# Reading a Designed Interface: A Minibinder on an AP2/ERF Domain

The target is a viral AP2/ERF domain-containing protein, with this sequence: MSHNGLRTIEEEQRGIDEFLKTVSVDVHTGKIIRTSHKRSDLIGKEVGSKIKGGYTRVYFKSKGYLRHRIIYYVATGKLPDVIDHKNGVEAGDGIDNLREANQSRNSQNRKRRKEGTSIFKGVCVRNQPTGIRYIAQIMVDGKVKHIGSYSDELEAAKAYDQEAIKHFGEFAKLNLAQAKE

The binder is a 70-residue minibinder, and the first parent sequence is: MSLRERIVYGIIAYALKRVGDEDMSDDVMDFVKELRRRGYSARDILLAVYYRMYEFLDDELKELFRSGLQ

Predicted structure:
């Protein structure tokens, strides 16, 4: 099952490769055990936490990775878009329960939200046939300039900030404090 | 500690407990400590944490963060 699509497969692979340096993976049991950590009391413990739907998710350097995708990647060297559980999620993440699946995905129920201004400067919330849209706009010289339409509220806020820097430079009042990392 | 600070840190603590990931909790708490040391406002800290936790937040938690950023 693909995650929210926040990263490319190549970015996911690089993140997993770095993560794998800190753990031991048993592809047959589907368990991942921590071998390196600044907190010594975590070494030897299983990595990951259960999420909605019964999947296990690994947190590493501010990113989430699905355990079954890590197991499949370690076992096969491949990271397809969709990896399915042959006998359901409850049968675990061992490689024998995993298979590459078609890209065909069920449509998700579209979320709806109260329309109006966002809490972020220059961002409005709109419900459209494609789902919730976040419209970024900026006022320059008394005129509203359309920046873009986004499915993610933070991306709209980021787009506003980038445009604000372009027009106002160091005096721009930004939604996101300077992200240093 | 101001009321705004209490609300912000309450939101962060609640979100960390709801997500229930020990690695995330350690990382976020260290991140908050560093931002406080650098003198960032409570709102800026909440916003930075929202960004850092974003893909781990369900819709209810996202709405809670947004309400605290008001």
């Amino acid at each position: 099952m693909s995650h929210n699509g926040l990263r490319t497969i190549e970015e996911e692979q690089r993140g997993i490769d770095e993560f794998l340096k800190t753990v031991s993976v048993d592809v047959h049991t589907g368990k991942i055990i921590r071998t390196s950590h600044k907190r010594s009391d975590l070494i030897g413990k299983e990595v990951g936490s259960k999420i909605k739907g019964g999947y296990t998710r690994v947190y590493f350097k501010s990113k989430g990775y699905l355990r079954h995708r890590i197991i499949y990647y370690v076992a096969t060297g491949k990271l397809p878009d969709v990896i399915d559980h042959k006998n359901g999620v409850e049968a675990g993440d061992g490689i024998d329960n995993l298979r590459e699946a078609n890209q065909s995905r069920n449509s998700q129920n579209r979320k709806r939200r109260k329309e109006g201004t966002s809490i972020f400067k220059g961002v409005c919330v709109r419900n459209q046939p494609t789902g919730i849209r976040y419209i970024a706009q900026i006022m320059v010289d008394g005129k509203v300039k359309h920046i873009g339409s986004y499915s993610d509220e933070l991306e709209a806020a980021k787009a506003y900030d980038q445009e604000a820097i372009k027009h106002f430079g160091e005096f721009a009042k930004l939604n996101l404090a300077q992200a240093k990392e | 500690m101001s009321l705004r600070e209490r609300i912000v840190y309450g939101i962060i603590a609640y979100a960390l407990k709801r997500v229930g990931d020990e690695d995330m909790s350690d990382d976020v708490m260290d991140f908050v400590k560093e931002l406080r040391r650098r003198g960032y406002s409570a709102r800026d800290i909440l916003l930075a944490v929202y960004y850092r936790m974003y893909e781990f937040l369900d819709d209810e938690l996202k709405e809670l963060f947004r309400s605290g950023l008001q």

The structures here are computed, and so are the outcomes: each call of better or worse rests on predicted interface quality, not on a measured affinity.

## Helix 2 along the basic strand

The first mutant carries one swap, D26->A. D26 sits on the binder's helix 2, where it lies against the target's R39 and forms a salt bridge with it. Binding is predicted to improve, and by a large margin, so D26->A is carried forward into a new parent sequence.

In the model, A26 still rests against R39, but the salt bridge is gone. Elsewhere, the binder's E22 picks up a salt bridge with the target's K45, while R52 loses a hydrogen bond to S62 and F56 loses its contact with K63. The likely reason is that this stretch of helix 2 is already crowded with acids (E22, D23, D27, D30), so removing one negative charge may relieve repulsion within the binder at little cost to its attraction for a basic surface.

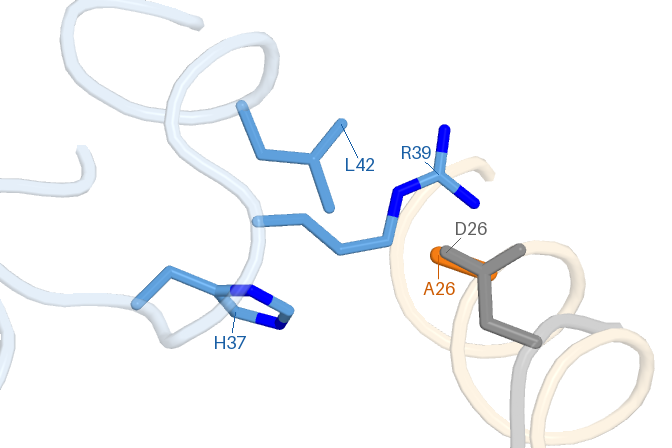
The D26->A swap on the binder, with target residues H37, R39 and L42. Dashes in these pictures mark polar contacts in a single prediction; the description keeps to bonds found in a majority of the models.

The next mutant makes two swaps near the start of the same helix, D23->P + M24->Q. D23 forms a salt bridge with the target's R34 and touches Y59; M24 also lies against Y59. The mutant is classed, by prediction, as strongly affinity-reducing, and the parent sequence stays as it was.

The model no longer places either new residue reliably against the target, so there are no new contacts to read. Proline fits poorly within a helix and carries no charge for R34, while glutamine is more polar than methionine beside an aromatic ring. Either swap could do the damage, and the pair doesn't tell us which.

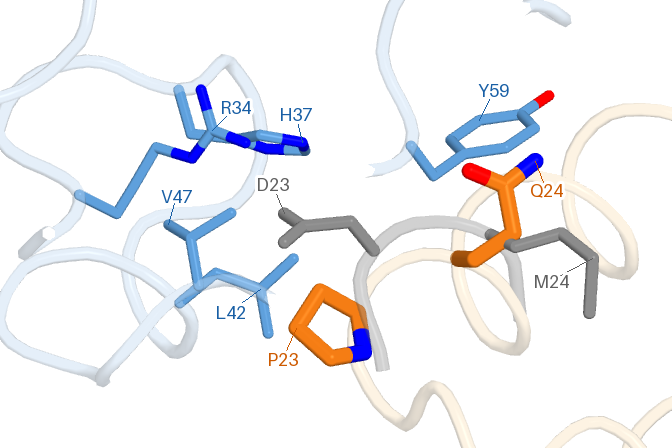
The D23->P + M24->Q variant laid onto the earlier design's pose, with target residues R34, H37, L42, V47 and Y59.

## Helix 3 and the R7–K63 patch

The mutant here is E55->W, on the binder's helix 3. E55 is one of the busiest residues in the interface: it forms a salt bridge with the target's R7, lies against K63, and uses its side chain to hydrogen-bond to the backbone of G64. Its own backbone also hydrogen-bonds to R57. Binding-wise, the E55->W variant is predicted to be severely impaired, and it is dropped.

The modelled interface is no longer dependable at this position. Tryptophan is bulky and uncharged, so it can't replace the salt bridge with R7, and its size may not suit a place shaped around glutamate. Since this swap is made alone, the predicted loss belongs to it.

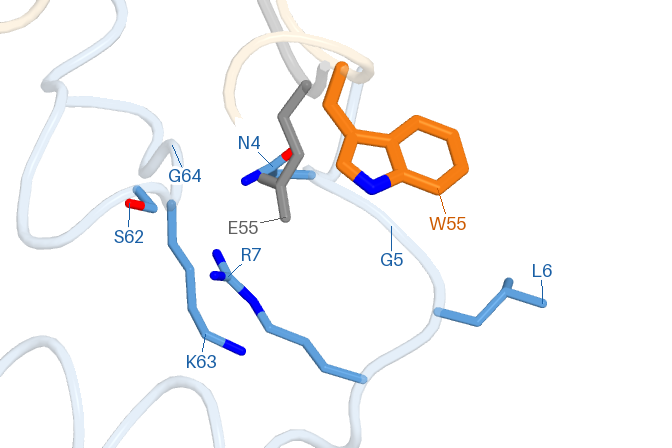
The E55->W swap on the binder, with target residues N4, G5, L6, R7, S62, K63 and G64.

## The loop leading into helix 2

This mutant combines D21->H + A26->G. D21 lies in the loop just before helix 2, where it hydrogen-bonds to the target's S49 and sits against it. A26 is the small residue resting on R39. Compared with the parent sequence, the predicted result is a heavy loss, and neither swap is kept.

Neither new side chain is placed with any certainty. Histidine gives up the aspartate's negative charge, and glycine makes a helix more flexible than alanine does. Both are plausible costs, but the two swaps are never separated here.

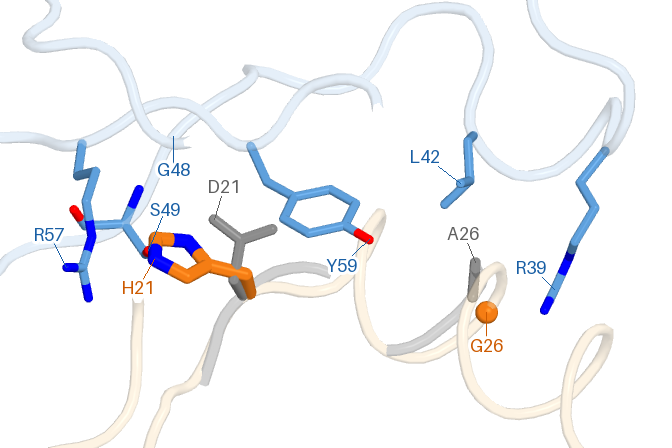
The D21->H + A26->G variant laid onto the earlier design's pose, with target residues R39, L42, G48, S49, R57 and Y59.

## Position 56, facing R57 and Y59

Back on helix 3, the mutant is F56->M. F56 spreads over the target's R57, Y59 and G64. The variant's predicted affinity for the target increases, and M56 enters the parent sequence.

M56 keeps its contact with R57 and Y59, gives up G64, and gains a hydrogen bond from its own backbone to R57. The whole pose also shifts. Methionine is slimmer and more flexible than phenylalanine, which may let the helix settle closer to R57 while keeping a greasy surface against Y59.

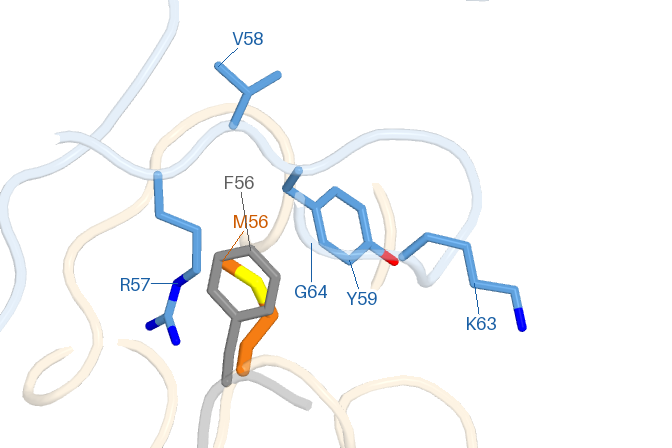
The F56->M swap on the binder, with target residues R57, V58, Y59, K63 and G64.

The following mutant pairs R52->Q + M56->F. R52, one turn earlier on helix 3, has only slight contact with the target's Y59 and S62. M56 covers R57 and Y59 and holds the backbone hydrogen bond to R57. The modelled binding is weakened relative to the parent sequence, which stands.

Q52 makes the same slight contacts as R52. F56 reaches G64 again, but the backbone hydrogen bond to R57 disappears. The contacts point toward position 56 as the source of the loss, although the pair alone can't prove it.

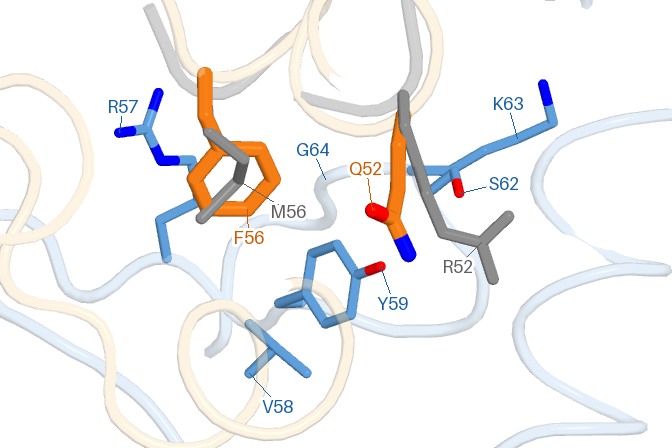
The M56->F + R52->Q variant, with target residues R57, V58, Y59, S62, K63 and G64.

## Helix 2 near L42 and K45

Now the mutant is E22->R + V32->I. E22, at the start of helix 2, forms a salt bridge with the target's K45. V32, further along the helix, has no lasting contact with the target. The prediction is that binding improves, and both swaps are carried forward.

R22 gives up the salt bridge, yet it lies along L42 and K45, and its side chain hydrogen-bonds to the backbone of E46. I32, like V32, has no lasting contact. Arginine's length probably helps it reach L42 and E46 together. That makes R22 the more visible candidate for the gain, but a contribution from I32 can't be excluded.

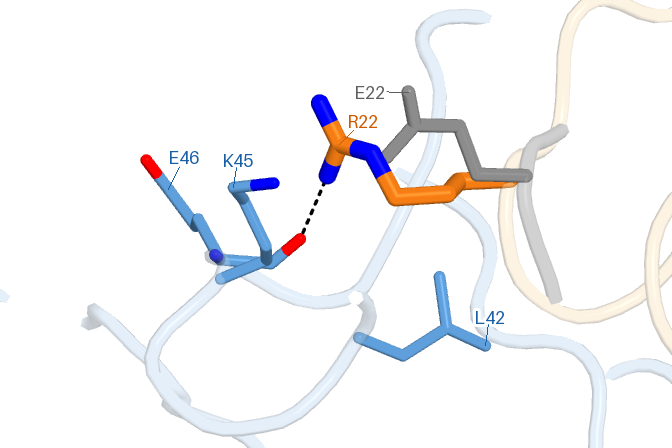
The E22->R swap on the binder, with target residues L42, K45 and E46.

## Helix 2 at K38 and R39

This mutant is D30->F. D30 lies further along helix 2, where it forms salt bridges with the target's K38 and R39. The swap is classed, again by prediction, as affinity-reducing, and D30 is retained.

F30 still lies against K38, but it has no charge to offer either basic residue. Contact without charge seems to be a poor exchange here.

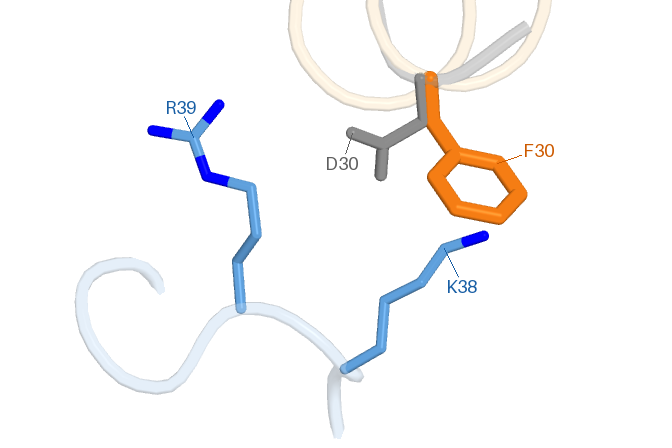
The D30->F swap on the binder, with target residues K38 and R39.

## Position 56 on its own

The mutant is M56->F, this time with no companion. M56 touches R57 and Y59, and its backbone hydrogen-bonds to R57. Binding-wise, the variant is predicted to be impaired, and M56 stays.

F56 regains G64 and loses the backbone hydrogen bond, just as it does alongside R52->Q. With the swap isolated, the preference for methionine no longer depends on what happens at position 52. The extra contact with G64 apparently doesn't repay what is lost at R57.

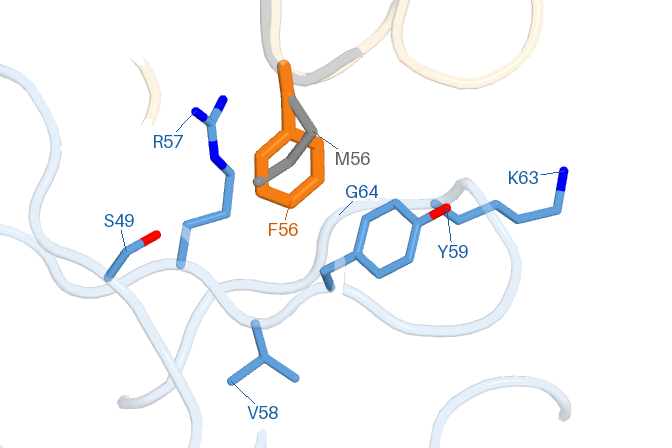
The M56->F swap, with the old binder laid onto the new pose and target residues S49, R57, V58, Y59, K63 and G64.

## The middle and start of helix 2

The mutant is M29->Q. M29 only grazes the target's R39. Compared with the parent sequence, the predicted result is near parity, and the parent keeps its methionine.

Q29 grazes R39 in the same way. A side chain with so little contact has little to lose, so the change in polarity probably matters little.

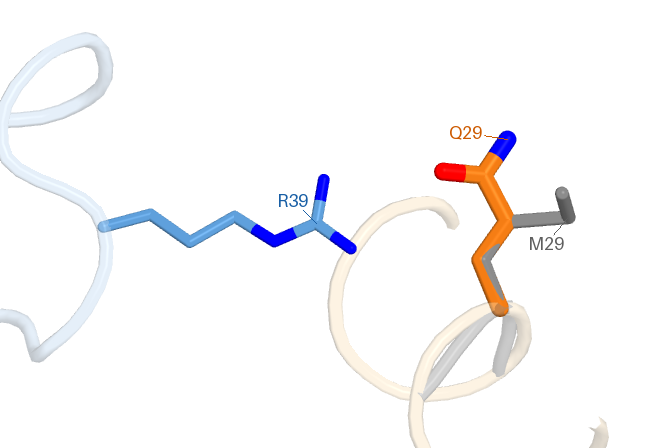
The M29->Q swap, with the old binder laid onto the new pose and target residue R39.

The next mutant combines R22->N + M24->L. R22 lies along L42 and K45 and hydrogen-bonds to the backbone of E46; M24 lies against Y59. The variant's predicted affinity for the target decreases sharply, and the parent sequence is unchanged.

N22 has only faint contact with L42 and K45, and the hydrogen bond to E46 is gone. L24 still sits against Y59, while D30 loses its salt bridge with R39. Asparagine is probably too short to do arginine's work, though the leucine swap may share the blame.

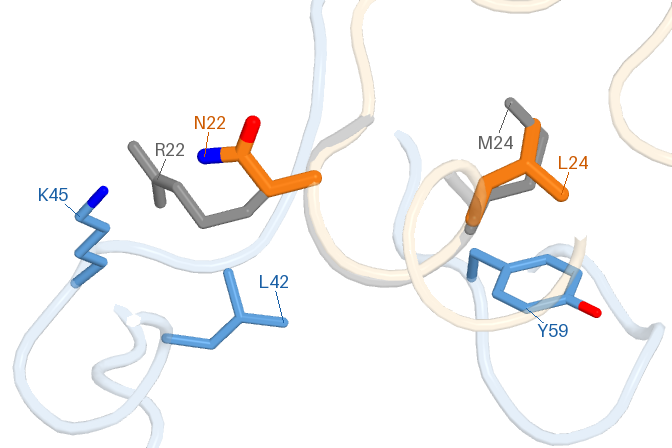
The R22->N + M24->L variant, with the old binder laid onto the new pose and target residues L42, K45 and Y59.

## Position 23, facing R34

Here the mutant is D23->V + K33->I. D23 lies against the target's R34 and forms a salt bridge with it. K33, on the same helix, sits near R39, a pairing of like charges. The predicted call is much weaker binding than the parent sequence, and both swaps are discarded.

The model gives no trustworthy placement for V23 or I33. Valine can't pair with R34's charge, which is a likely cost. Removing K33's positive charge near R39 might be expected to help, but any such benefit doesn't rescue the pair.

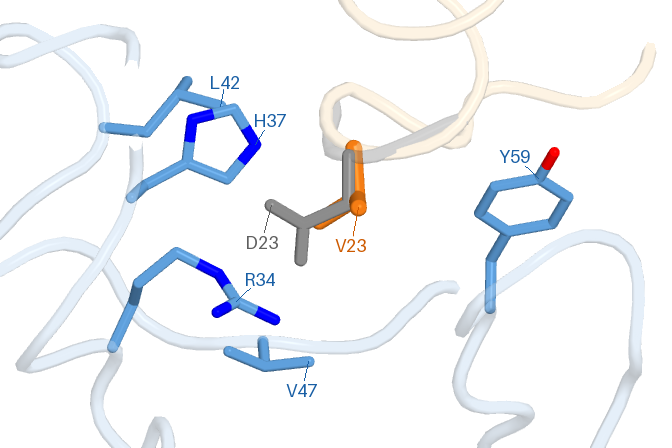
The D23->V swap, with the variant laid onto the earlier design's pose and target residues R34, H37, L42, V47 and Y59.

The same position returns in the mutant D23->E + R66->L. D23 makes the R34 contacts just described, while R66, on helix 4, has no lasting contact with the target. Binding is predicted to improve, and both swaps join the parent sequence.

E23 keeps the salt bridge with R34 and now also touches V47. L66 has no lasting contact, and R22 comes close to K45, a mild clash of like charges. Glutamate carries the same charge as aspartate on a longer side chain, which may explain the added reach. The contacts favor E23 as the source of the gain, but L66 is not ruled out.

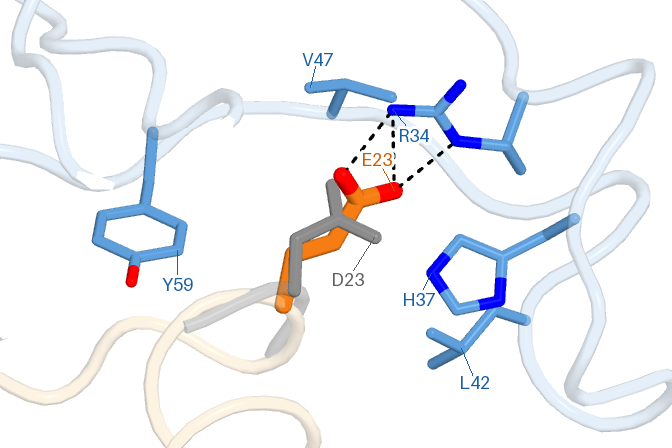
The D23->E swap on the binder, with target residues R34, H37, L42, V47 and Y59.

The next mutant is E23->P + A26->S. E23 holds the salt bridge with R34 and touches V47; A26 rests on R39. The mutant is classed, by prediction, as strongly affinity-reducing, and the parent sequence remains.

Neither replacement is placed reliably. Proline removes the charge and disfavors a helix, so it is the more obvious suspect, but serine's share is unknown.

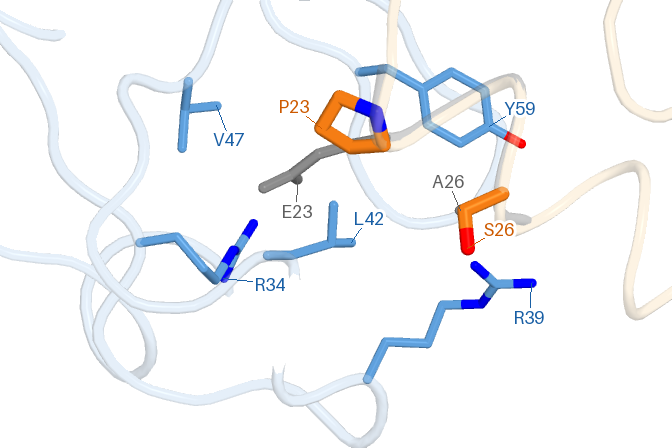
The E23->P + A26->S variant laid onto the earlier design's pose, with target residues R34, R39, L42, V47 and Y59.

## Two acids on two helices

The mutant is E23->K + E55->A. E23 pairs with R34 and touches V47. E55 forms a salt bridge with R7, lies against L6 and K63, and hydrogen-bonds to N4 and to the backbone of G64. Binding-wise, the variant is predicted to be severely impaired, and neither swap is kept.

No dependable contacts remain at either position. Lysine puts a positive charge opposite R34, and alanine is too small and uncharged to stand in for E55. Both changes plausibly hurt, in proportions the pair can't reveal.

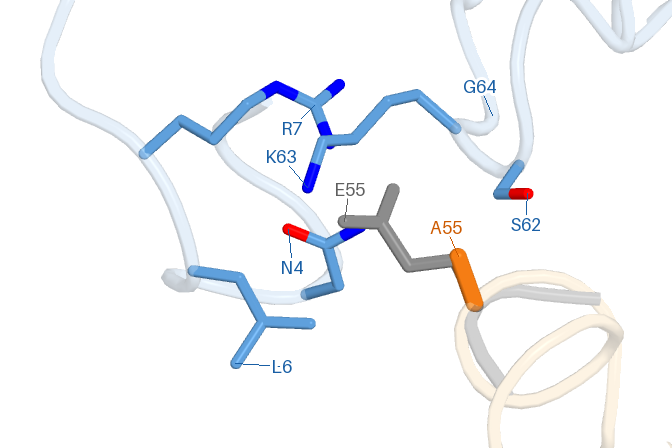
The E55->A swap, with the variant laid onto the earlier design's pose and target residues N4, L6, R7, S62, K63 and G64.

The best design overall is the parent sequence that carries D26->A, F56->M, E22->R, V32->I, D23->E and R66->L, predicted to be far better than the starting design: MSLRERIVYGIIAYALKRVGDREMSADVMDFIKELRRRGYSARDILLAVYYRMYEMLDDELKELFLSGLQ

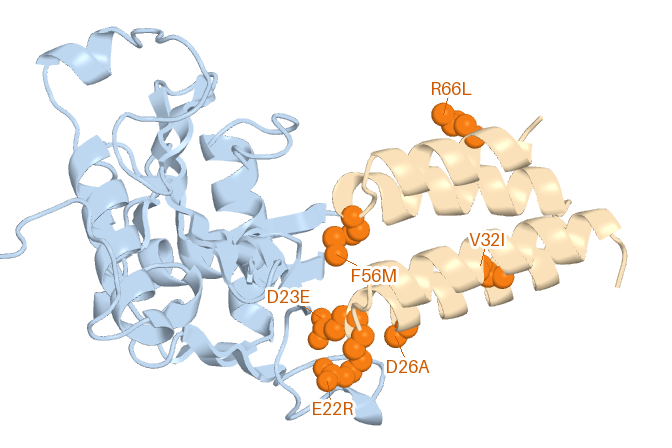
The whole final complex, with the target in pale blue, the binder in pale orange, and the side chains that differ from the start as orange spheres.

## What this target wants from a binder

The target presents a strongly basic surface, and the predictions favor acids at chosen points rather than everywhere. On helix 3, position 55 wants glutamate, facing R7, K63 and G64: tryptophan alone is predicted to be very costly, and alanine appears in a pair that fails badly. On helix 2, position 23 wants an acid facing R34, with glutamate possibly better than aspartate. Proline, valine and lysine all appear there in heavily losing pairs. Position 30 favors aspartate near K38 and R39 over phenylalanine.

Position 26 is the exception among the acids. Alanine is strongly favored over aspartate, while glycine and serine appear only in losing pairs, so their own effects remain open. Position 22 seems to suit a long arginine reaching L42 and E46, though each swap tested there had a companion.

Position 56 wants methionine against R57 and Y59, a preference over phenylalanine that is supported in both directions. M24 beside Y59 and D21 beside S49 are sensible to keep, but their replacements were never tested alone. Position 29 appears tolerant.

What the predictions advise against is trading a well-paired acid for bulk, putting a positive charge opposite R34, or placing proline near the start of helix 2.